Substitutions in an antibody Fv modelled against arsenate reductase

The target was arsenate reductase from Streptomyces: MEDGFSRTVGGMEIWINPACSKCRSAIELLDAEGADYTVRRYLEDVPSEDEIRDVLERLGLEPWDITRTQEAVAKELGVKEWPRDESSRDRWVKALAEHPKLIQRPIITADDGTAVVGRTDEAVRDAASRVES

The starting Fv, numbered sequentially along each chain, was: VH: DVQLQESGPSLVKPSQTLSLTCSVTGDYDEDDLWSWIRKFPGNRLEYMGYVDYDGDTNYNPSLKSRISITRDTSKNQYYLDLNSVTTEDTATYYCANLDEDYWGQGTLVTVSA VL: DIVLTQSPATLSVTPGNSVSLSCRASQSVFIFLHWYQQKSHESPRLLIKFISERASGIPSRFSGSGSGTDFTLSINSVETEDFGMYFCQQLGPKLFTFGGGTKLEIK

Here is the predicted structure of the unmutated complex.
């Protein structure tokens, strides 16, 4: 029912920067678990603001929770000084879409409508177990 | 426009510690991995290890008892220490950010009595 | 630990001819395989990333192919500036490794 927002072949989609070691670890673990997933290289296939909002809803997170504030562009924009409230949410989402380097990775979305930020083996295994069941 | 430069001794005696510094200038992604690679006289490349932004390291198992890679983020410097060197450690040493394809020019270190 | 085996060790070619260089991994590396060129007295230069994607500024005569464990770098119509060493590299989650290299030399 809820898979109409981010349907992917094989039950999961993973947003990666292949140069990021956490992304490579997640891929290796998904493969070891026998998971079906598709790969999105989000720095090249940039997500829209609507896709980012959908992912945040699935994650149960706010845009500032997935913003990489150590990035040079984050420092240039001064995002650490931005308000973190409902009225500023669209500003943060726009920044993530305009500057996808700001997006924390990897993000794994599943056909069951859930998502995780897959920076630990536990989070990746949890995502894989949901799809397999 | 990122530049990497290796510095350190060009000659080291056997059993000593080889210490090199990588100095980085320019604007770069702080979440990238910072690597040390060496090229032996026979043109074989060996990946030695990396340090990440958090200071976490991973080392080539063949070197793990002798190698240390550290960083000083306030100086934008990355350090290689290789203990107990032998003549087989003679190589050109590179620091690199492989995520962005930035390499230093390399520094030849000769280990000789 | 993943071992990358490159062949041949040396390849002699007349400029204008085409060549293929092989890299075989001891286990699957998914898409995490790069090719580097290193000329004498220069730092390595990224040619191909993720099996088949040319890096910025790399001429179209270079191409990469393969999957899983078997990978090929192809150079169509070799030019004199192409002579040097070629390395494959895998990007494991904890450690990168390089293959042993193929020397491309003038025949």
């Amino acid at each position: 029912m809820e898979d109409g927002f981010s349907r992917t072949v094989g039950g999961m989609e993973i947003w990666i920067n292949p140069a990021c070691s956490k992304c490579r670890s997640a891929i290796e673990l998904l493969d070891a678990e026998g998971a079906d997933y598709t790969v999105r290289r989000y720095l090249e296939d940039v997500p829209s603001e609507d896709e980012i909002r959908d992912v945040l809803e699935r994650l149960g997170l706010e845009p500032w929770d997935i913003t990489r504030t150590q990035e040079a562009v984050a420092k240039e924009l001064g995002v650490k000084e931005w308000p973190r409230d409902e009225s500023s949410r669209d500003r943060w989402v726009k920044a993530l879409a305009e500057h996808p380097k700001l997006i924390q990775r990897p993000i794994i979305t599943a056909d069951d409508g859930t998502a995780v930020v897959g920076r630990t083996d536990e989070a990746v295994r949890d995502a894989a177990s949901r799809v397999e069941s | 426009d990122v530049q990497l430069q290796e510095s350190g001794p060009s000659l080291v005696k056997p059993s000593q510690t080889l210490s090199l510094t990588c100095s980085v200038t320019g604007d770069y992604d702080e979440d990238d991995l910072w690597s040390w690679i060496r090229k032996f006289p026979g043109n074989r490349l060996e990946y030695m290890g990396y340090v990440d932004y958090d200071g976490d390291t991973n080392y080539n198992p063949s070197l793990k008892s002798r190698i240390s890679i550290t960083r000083d983020t306030s100086k934008n410097q990355y350090y290689l220490d290789l203990n107990s060197v032998t003549t087989e450690d003679t190589a050109t040493y590179y620091c690199a950010n492989l995520d962005e394809d930035y390499w230093g020019q390399g520094t030849l270190v000769t280990v000789s009595a | 630990d993943i071992v990358l085996t490159q062949s041949p060790a040396t390849l002699s070619v007349t400029p204008g001819n085409s060549v293929s260089l092989s890299c075989r991994a001891s286990q699957s590396v998914f898409i995490f395989l790069h090719w580097y060129q290193q000329k004498s007295h220069e730092s390595p230069r990224l040619l191909i990333k993720f099996i088949s994607e040319r890096a910025s500024g790399i001429p179209s005569r270079f191409s990469g192919s393969g999957s899983g464990t078997d990978f090929t770098l192809s150079i169509n119509s070799v030019e004199t500036e192409d002579f040097g060493m070629y390395f494959c590299q895998q990007l494991g989650p904890k450690l990168f490794t390089f293959g042993g290299g193929t020397k491309l030399e003038i025949k």

All structures and outcomes came from computed predictions and their scoring, with nothing measured in a laboratory.

The first mutant combined heavy-chain E100Y with light-chain F30Y, and predicted affinity was about unchanged. Glu100 had only grazed target Lys101, whereas Tyr100 hydrogen-bonded to it, and heavy-chain Asp52 gained a salt bridge to target Lys22. In CDR-L1, however, Phe30 had rested against target Ile27 and Val39, and the more polar tyrosine kept only a faint touch on Ile27. Gains and losses may have cancelled, and the starting design remained the parent sequence.

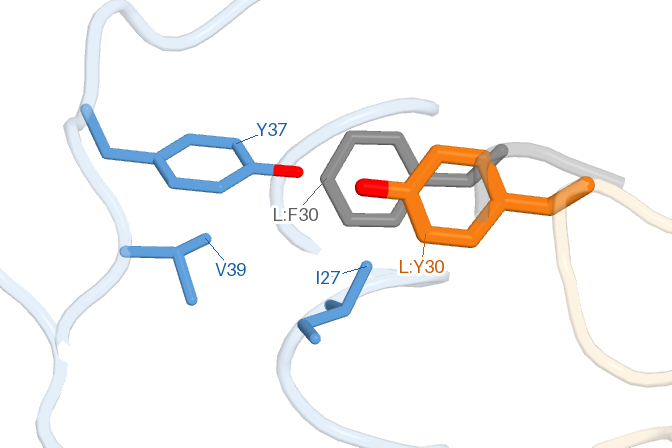
Light-chain F30Y is shown with the old side chain in gray, the new one in orange, and target Ile27, Tyr37 and Val39 in blue. Only one of the repeated predictions is pictured each time, with dashes for its possible hydrogen bonds; the discussion ignores those that don't recur across predictions.

With light-chain E53Q and F96K, the modelled interface deteriorated, and neither was kept. No reliable binding geometry emerged, so only the old contacts offered clues. Glutamine removed the charge that had paired Glu53 with target Arg41, while lysine put a potentially repulsive positive charge where Phe96 had lain against target Arg24.

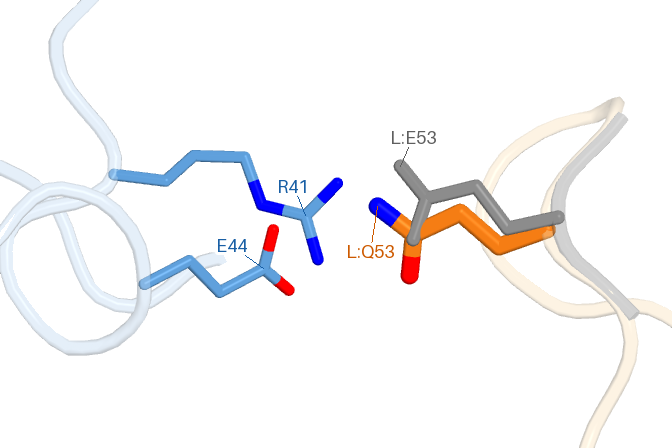
Light-chain E53Q is overlaid on the parent pose beside target Arg41 and Glu44.

The mutant carrying heavy-chain L33Y and light-chain K94S was inferior by the score and was dropped. Its placement on the target was uncertain. Leu33 had sat against target Ser21, and Lys94 had no stable partner, so crowding by the larger ring at position 33 was one possible cause.

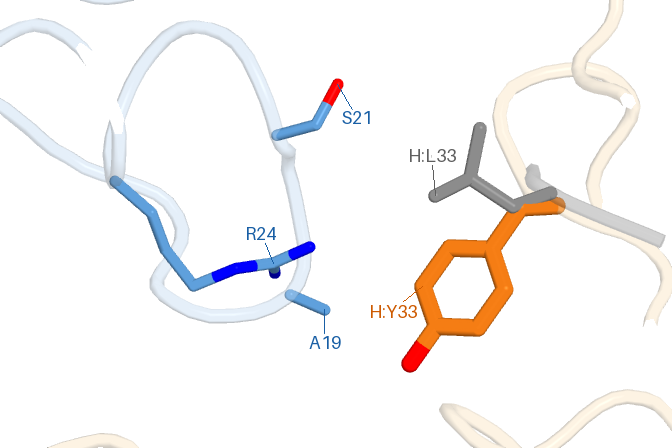
Heavy-chain L33Y is overlaid on the parent pose near target Ala19, Ser21 and Arg24.

Heavy-chain D31R, D99G and E100L together lowered predicted affinity, leaving the parent sequence in place. Asp31 in CDR-H1 had formed salt bridges with target Arg68 and Arg105, which an arginine would be expected to repel. The mutant also gave up Asp99, which had touched target Ala19, and the acidic Glu100. It settled into no dependable pose, and the effects could not be separated.

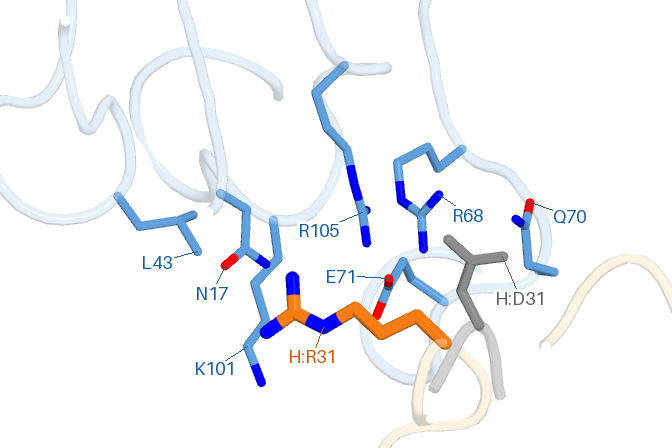
Heavy-chain D31R is overlaid on the parent pose among target residues including Arg68, Glu71 and Arg105.

Heavy-chain Y53G with light-chain S52N left the score essentially level and was not adopted. Neither position, in CDR-H2 and CDR-L2 respectively, engaged the target consistently before or after substitution. Heavy-chain Asp99 lost its contact with target Ala19 at no evident cost.

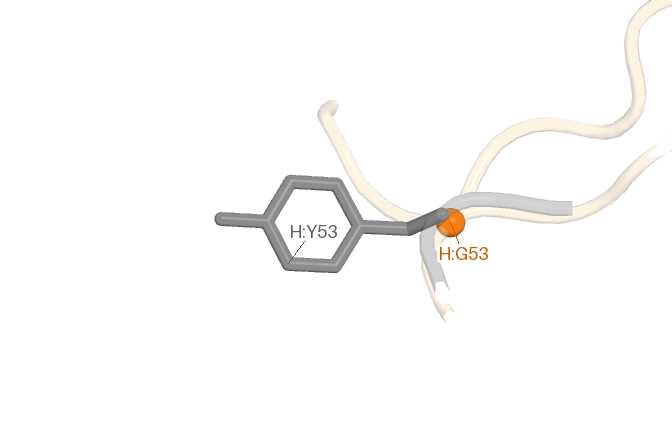
Heavy-chain Y53G is shown with the parent overlaid on the mutant pose and no target residue near enough to draw.

With light-chain F50W and F96Y, the modelled interface improved greatly. Phe50 had lain against target Pro18 and Arg41, whereas the broader tryptophan covered Pro18 and Ala19. In CDR-L3, the hydroxyl of Tyr96 allowed a hydrogen bond to target Arg24, where phenylalanine had offered only packing. The heavy chain also gained salt bridges from Asp99 to target Arg24 and from Asp29 to target Arg105, plus a backbone hydrogen bond from Asp31 to target Ser21. Neither substitution could be credited alone, and both entered the parent sequence.

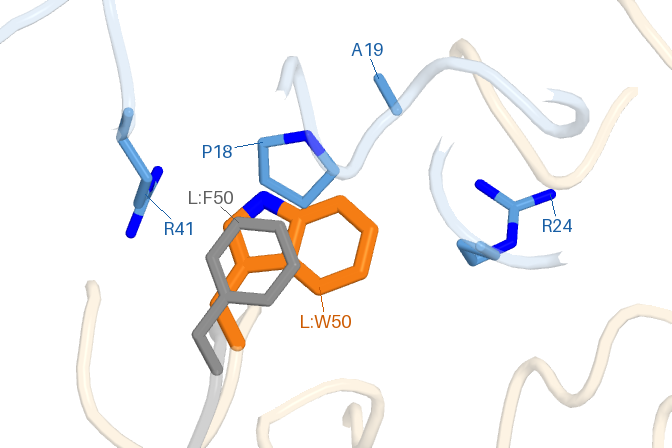
Light-chain F50W is shown with target Pro18, Ala19, Arg24 and Arg41.

Light-chain W50Y and Y96I, at the same two positions, gave much lower predicted affinity and were discarded. Tyr50 held target Pro18 but not Ala19, and the short, nonpolar Ile96 could not hydrogen-bond to target Arg24. Heavy-chain Asp31 also lost its bond to target Ser21.

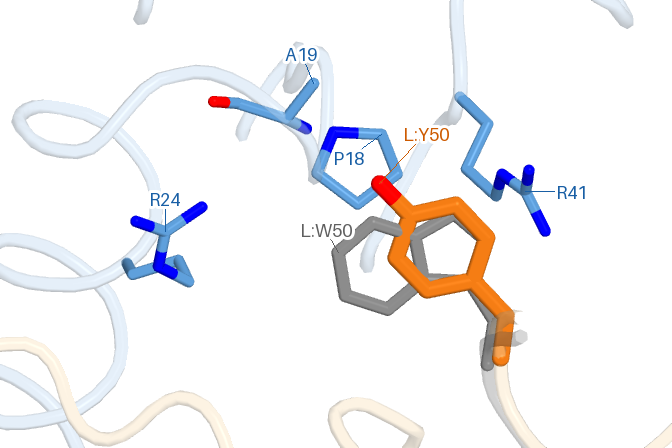
Light-chain W50Y appears beside target Pro18, Ala19, Arg24 and Arg41.

Pairing heavy-chain L33F with light-chain F30I produced a mutant far inferior by the score, so the parent sequence stood. Phe33 gave up leucine's contact with target Ser21 and only skimmed Ala19 and Arg24, while Ile30 left the hydrophobic patch of target Ile27 and Val39. The Fv shifted, and light-chain Ile31 came away from target Pro18. Both replacements were nonpolar, suggesting that shape mattered as well as hydrophobicity.

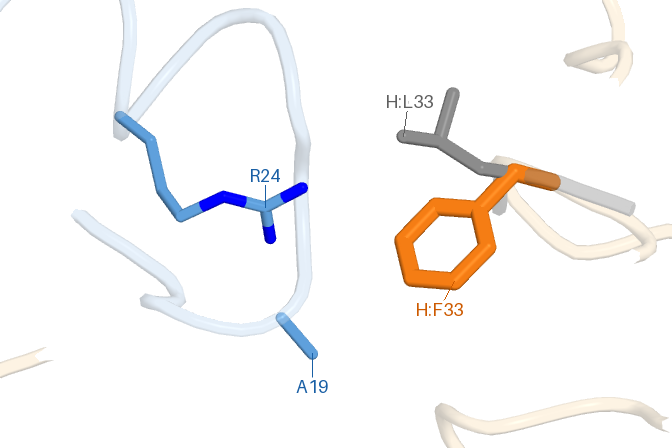
Heavy-chain L33F is shown near target Ala19 and Arg24, with the parent overlaid on the mutant pose.

Light-chain F30Y, W50F and P93Y caused the modelled interface to deteriorate, and the set was not retained. Phe50 still covered target Pro18 and Ala19, but Tyr30 again lost its seat on target Ile27 and Val39. Pro93 had fitted against helical target residues Arg24, Ser25 and Glu28, whereas Tyr93 met only Glu28. The repeated loss of packing at position 30 suggested that a hydroxyl suited that patch poorly, though its share of the outcome was unknown.

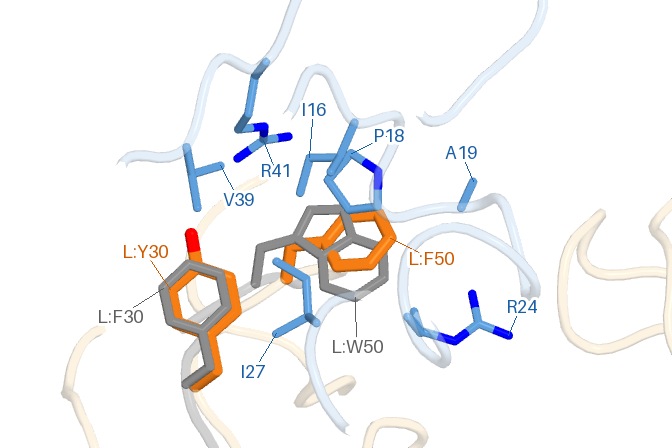
Light-chain W50F and F30Y are shown among target residues including Pro18, Ala19, Ile27 and Val39.

For heavy-chain E30Y with light-chain W50M, predicted affinity was much lower, and the mutant was set aside. No trustworthy pose was obtained. Glu30 had merely brushed target Gln70, so the likelier cause was the exchange of a flat ring over target Pro18 and Ala19 for a flexible chain.

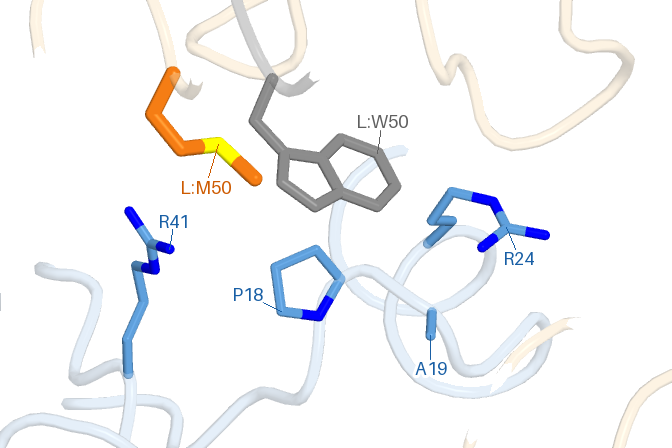
Light-chain W50M is drawn with target Pro18, Ala19, Arg24 and Arg41.

The light-chain W50F and S52N mutant was far inferior by the score and was not carried forward. Here Phe50 reached target Pro18 but not Ala19, and heavy-chain Asp31 lost its backbone hydrogen bond to target Ser21. Asn52 made no lasting contact and had been tolerated earlier, which pointed to the smaller ring as the probable cause in this background.

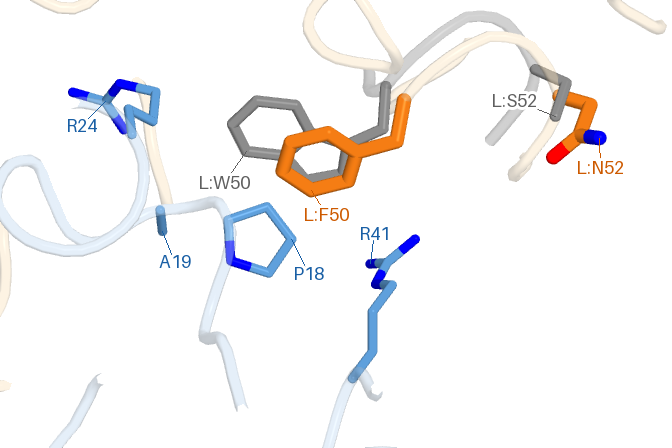
Light-chain W50F and S52N appear with target Pro18, Ala19, Arg24 and Arg41.

When heavy-chain D29N and D99Y were combined with light-chain F32Y, the modelled interface deteriorated sharply, and the parent sequence was kept. The complex could not be placed with confidence. Asp29 had paired with target Arg68 and Arg105, and Asp99 with target Arg24, and neutral replacements could not form those salt bridges. Tyr32 also added a hydroxyl where phenylalanine had nestled among target Pro18, Arg24 and Ile27. Any of these changes could have contributed.

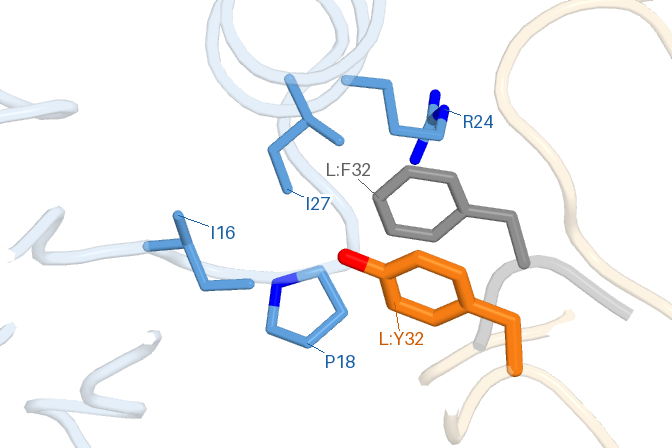
Light-chain F32Y is shown among target Ile16, Pro18, Arg24 and Ile27.

Heavy-chain D32N and D101G with light-chain W50F gave higher predicted affinity, and this mutant became the parent sequence. Phe50 covered both target Pro18 and Ala19, light-chain Ile31 gained contact with target Arg41, and heavy-chain Asp99 returned to Ala19, although heavy-chain Asp31 lost a hydrogen bond to target Ser21. Neither substituted heavy-chain position had a steady partner, so the contacts did not fully explain the gain. Since earlier mutants containing W50F had scored lower, removing the two aspartates may have helped indirectly, perhaps through loop conformation.

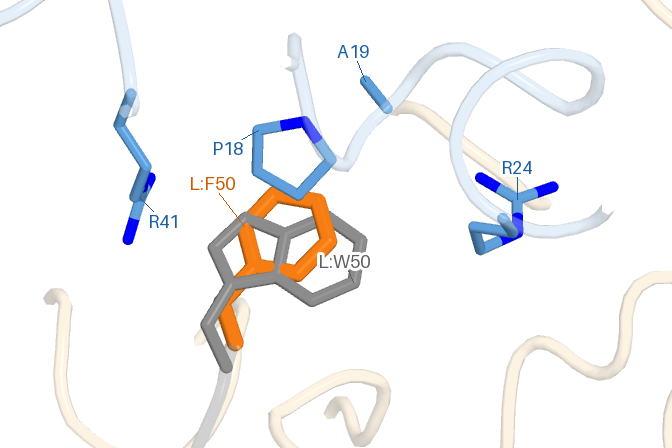
Light-chain W50F is drawn beside target Pro18, Ala19, Arg24 and Arg41.

Light-chain I51M with P93Y was superior by the score, and both joined the parent sequence. Position 51 had no persistent target contact as either residue. Tyr93 lay against target Glu28 alone, giving up proline's contacts with Arg24 and Ser25. Meanwhile, heavy-chain Asp31 recovered its bond to target Ser21, and heavy-chain Asp99 moved its packing from target Ala19 to Arg24. The benefit may have come from these adjustments, but it could not be assigned to P93Y, which had also appeared in an inferior mutant.

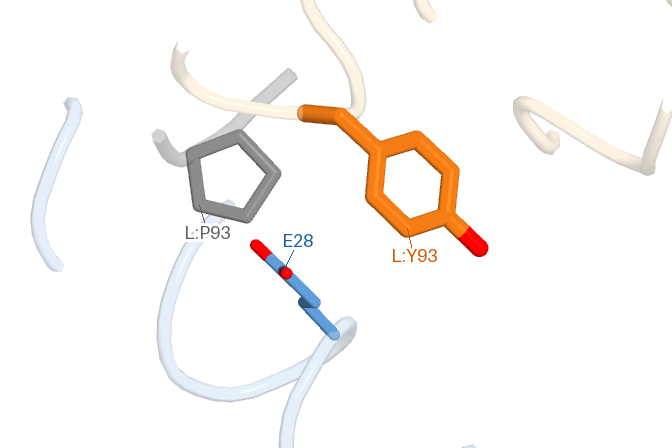
Light-chain P93Y is shown beside target Glu28, with the parent overlaid on the mutant pose.

With heavy-chain D31L and light-chain I31L and Y96E, predicted affinity was much lower, and none was retained. Heavy-chain Asp31 had formed salt bridges with target Arg68, Arg105 and Arg119, touched Cys20 and hydrogen-bonded to Ser21, but leucine there merely rested on target Glu71. Light-chain Leu31 kept target Pro18 and lost Arg41. Glu96 scarcely reached target Arg24 despite its complementary charge, perhaps because it lacked tyrosine's length and rigidity.

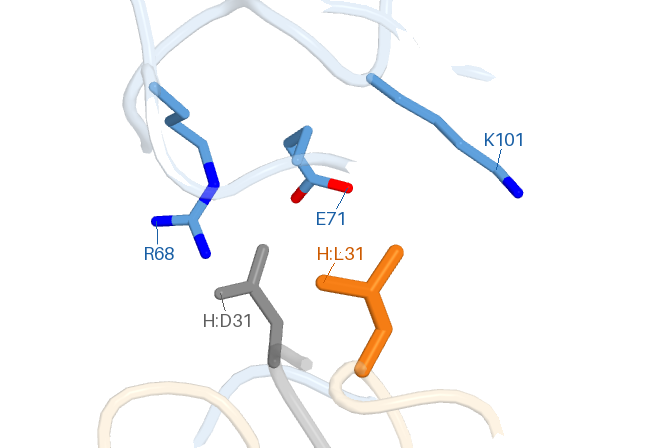
Heavy-chain D31L is shown near target Arg68, Glu71 and Lys101, with the parent overlaid on the mutant pose.

The best design carried heavy-chain D32N and D101G and light-chain I51M, P93Y and F96Y, with light-chain position 50 back at phenylalanine. It was far superior to the start by the score, and its confidently modelled interface included a hydrogen bond from heavy-chain Asn32 to the backbone of target Ala19.

Its sequence was: VH: DVQLQESGPSLVKPSQTLSLTCSVTGDYDEDNLWSWIRKFPGNRLEYMGYVDYDGDTNYNPSLKSRISITRDTSKNQYYLDLNSVTTEDTATYYCANLDEGYWGQGTLVTVSA VL: DIVLTQSPATLSVTPGNSVSLSCRASQSVFIFLHWYQQKSHESPRLLIKFMSERASGIPSRFSGSGSGTDFTLSINSVETEDFGMYFCQQLGYKLYTFGGGTKLEIK

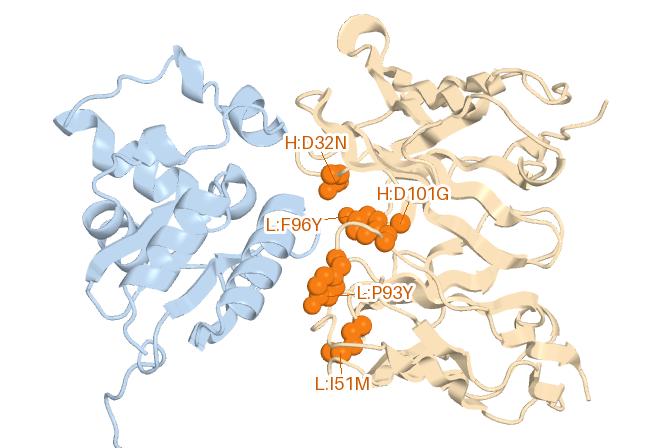
The whole final complex is shown with the target in pale blue, the Fv in pale orange and the side chains that differ from the start as orange spheres.

Against this target, the predictions favored acidic side chains facing its arginines: heavy-chain Asp29 and Asp31 at the cluster of Arg68, Arg105 and Arg119, heavy-chain Asp99 at Arg24, and light-chain Glu53 at Arg41. Target Arg24 was further held by hydrogen bonds from light-chain Tyr96 and the backbone of light-chain Leu91. Aromatic rings suited the nonpolar surface, with light-chain Phe30 on target Ile27 and Val39, light-chain Phe32 between target Pro18 and Ile27, and tryptophan or, in some backgrounds, phenylalanine at light-chain position 50 over target Pro18 and Ala19. Heavy-chain Leu33 and light-chain Ile31 supplied aliphatic packing, while proline or tyrosine at light-chain position 93 met target Glu28.

The predictions disfavored mutants that neutralized or reversed the salt-bridging acids, put an aromatic ring at heavy-chain position 33, or removed the ring at light-chain positions 30, 50 or 96. No mutant with tyrosine at light-chain positions 30, 32 or 50 scored above its parent. Because every mutant carried more than one substitution, these preferences were inferred from combinations.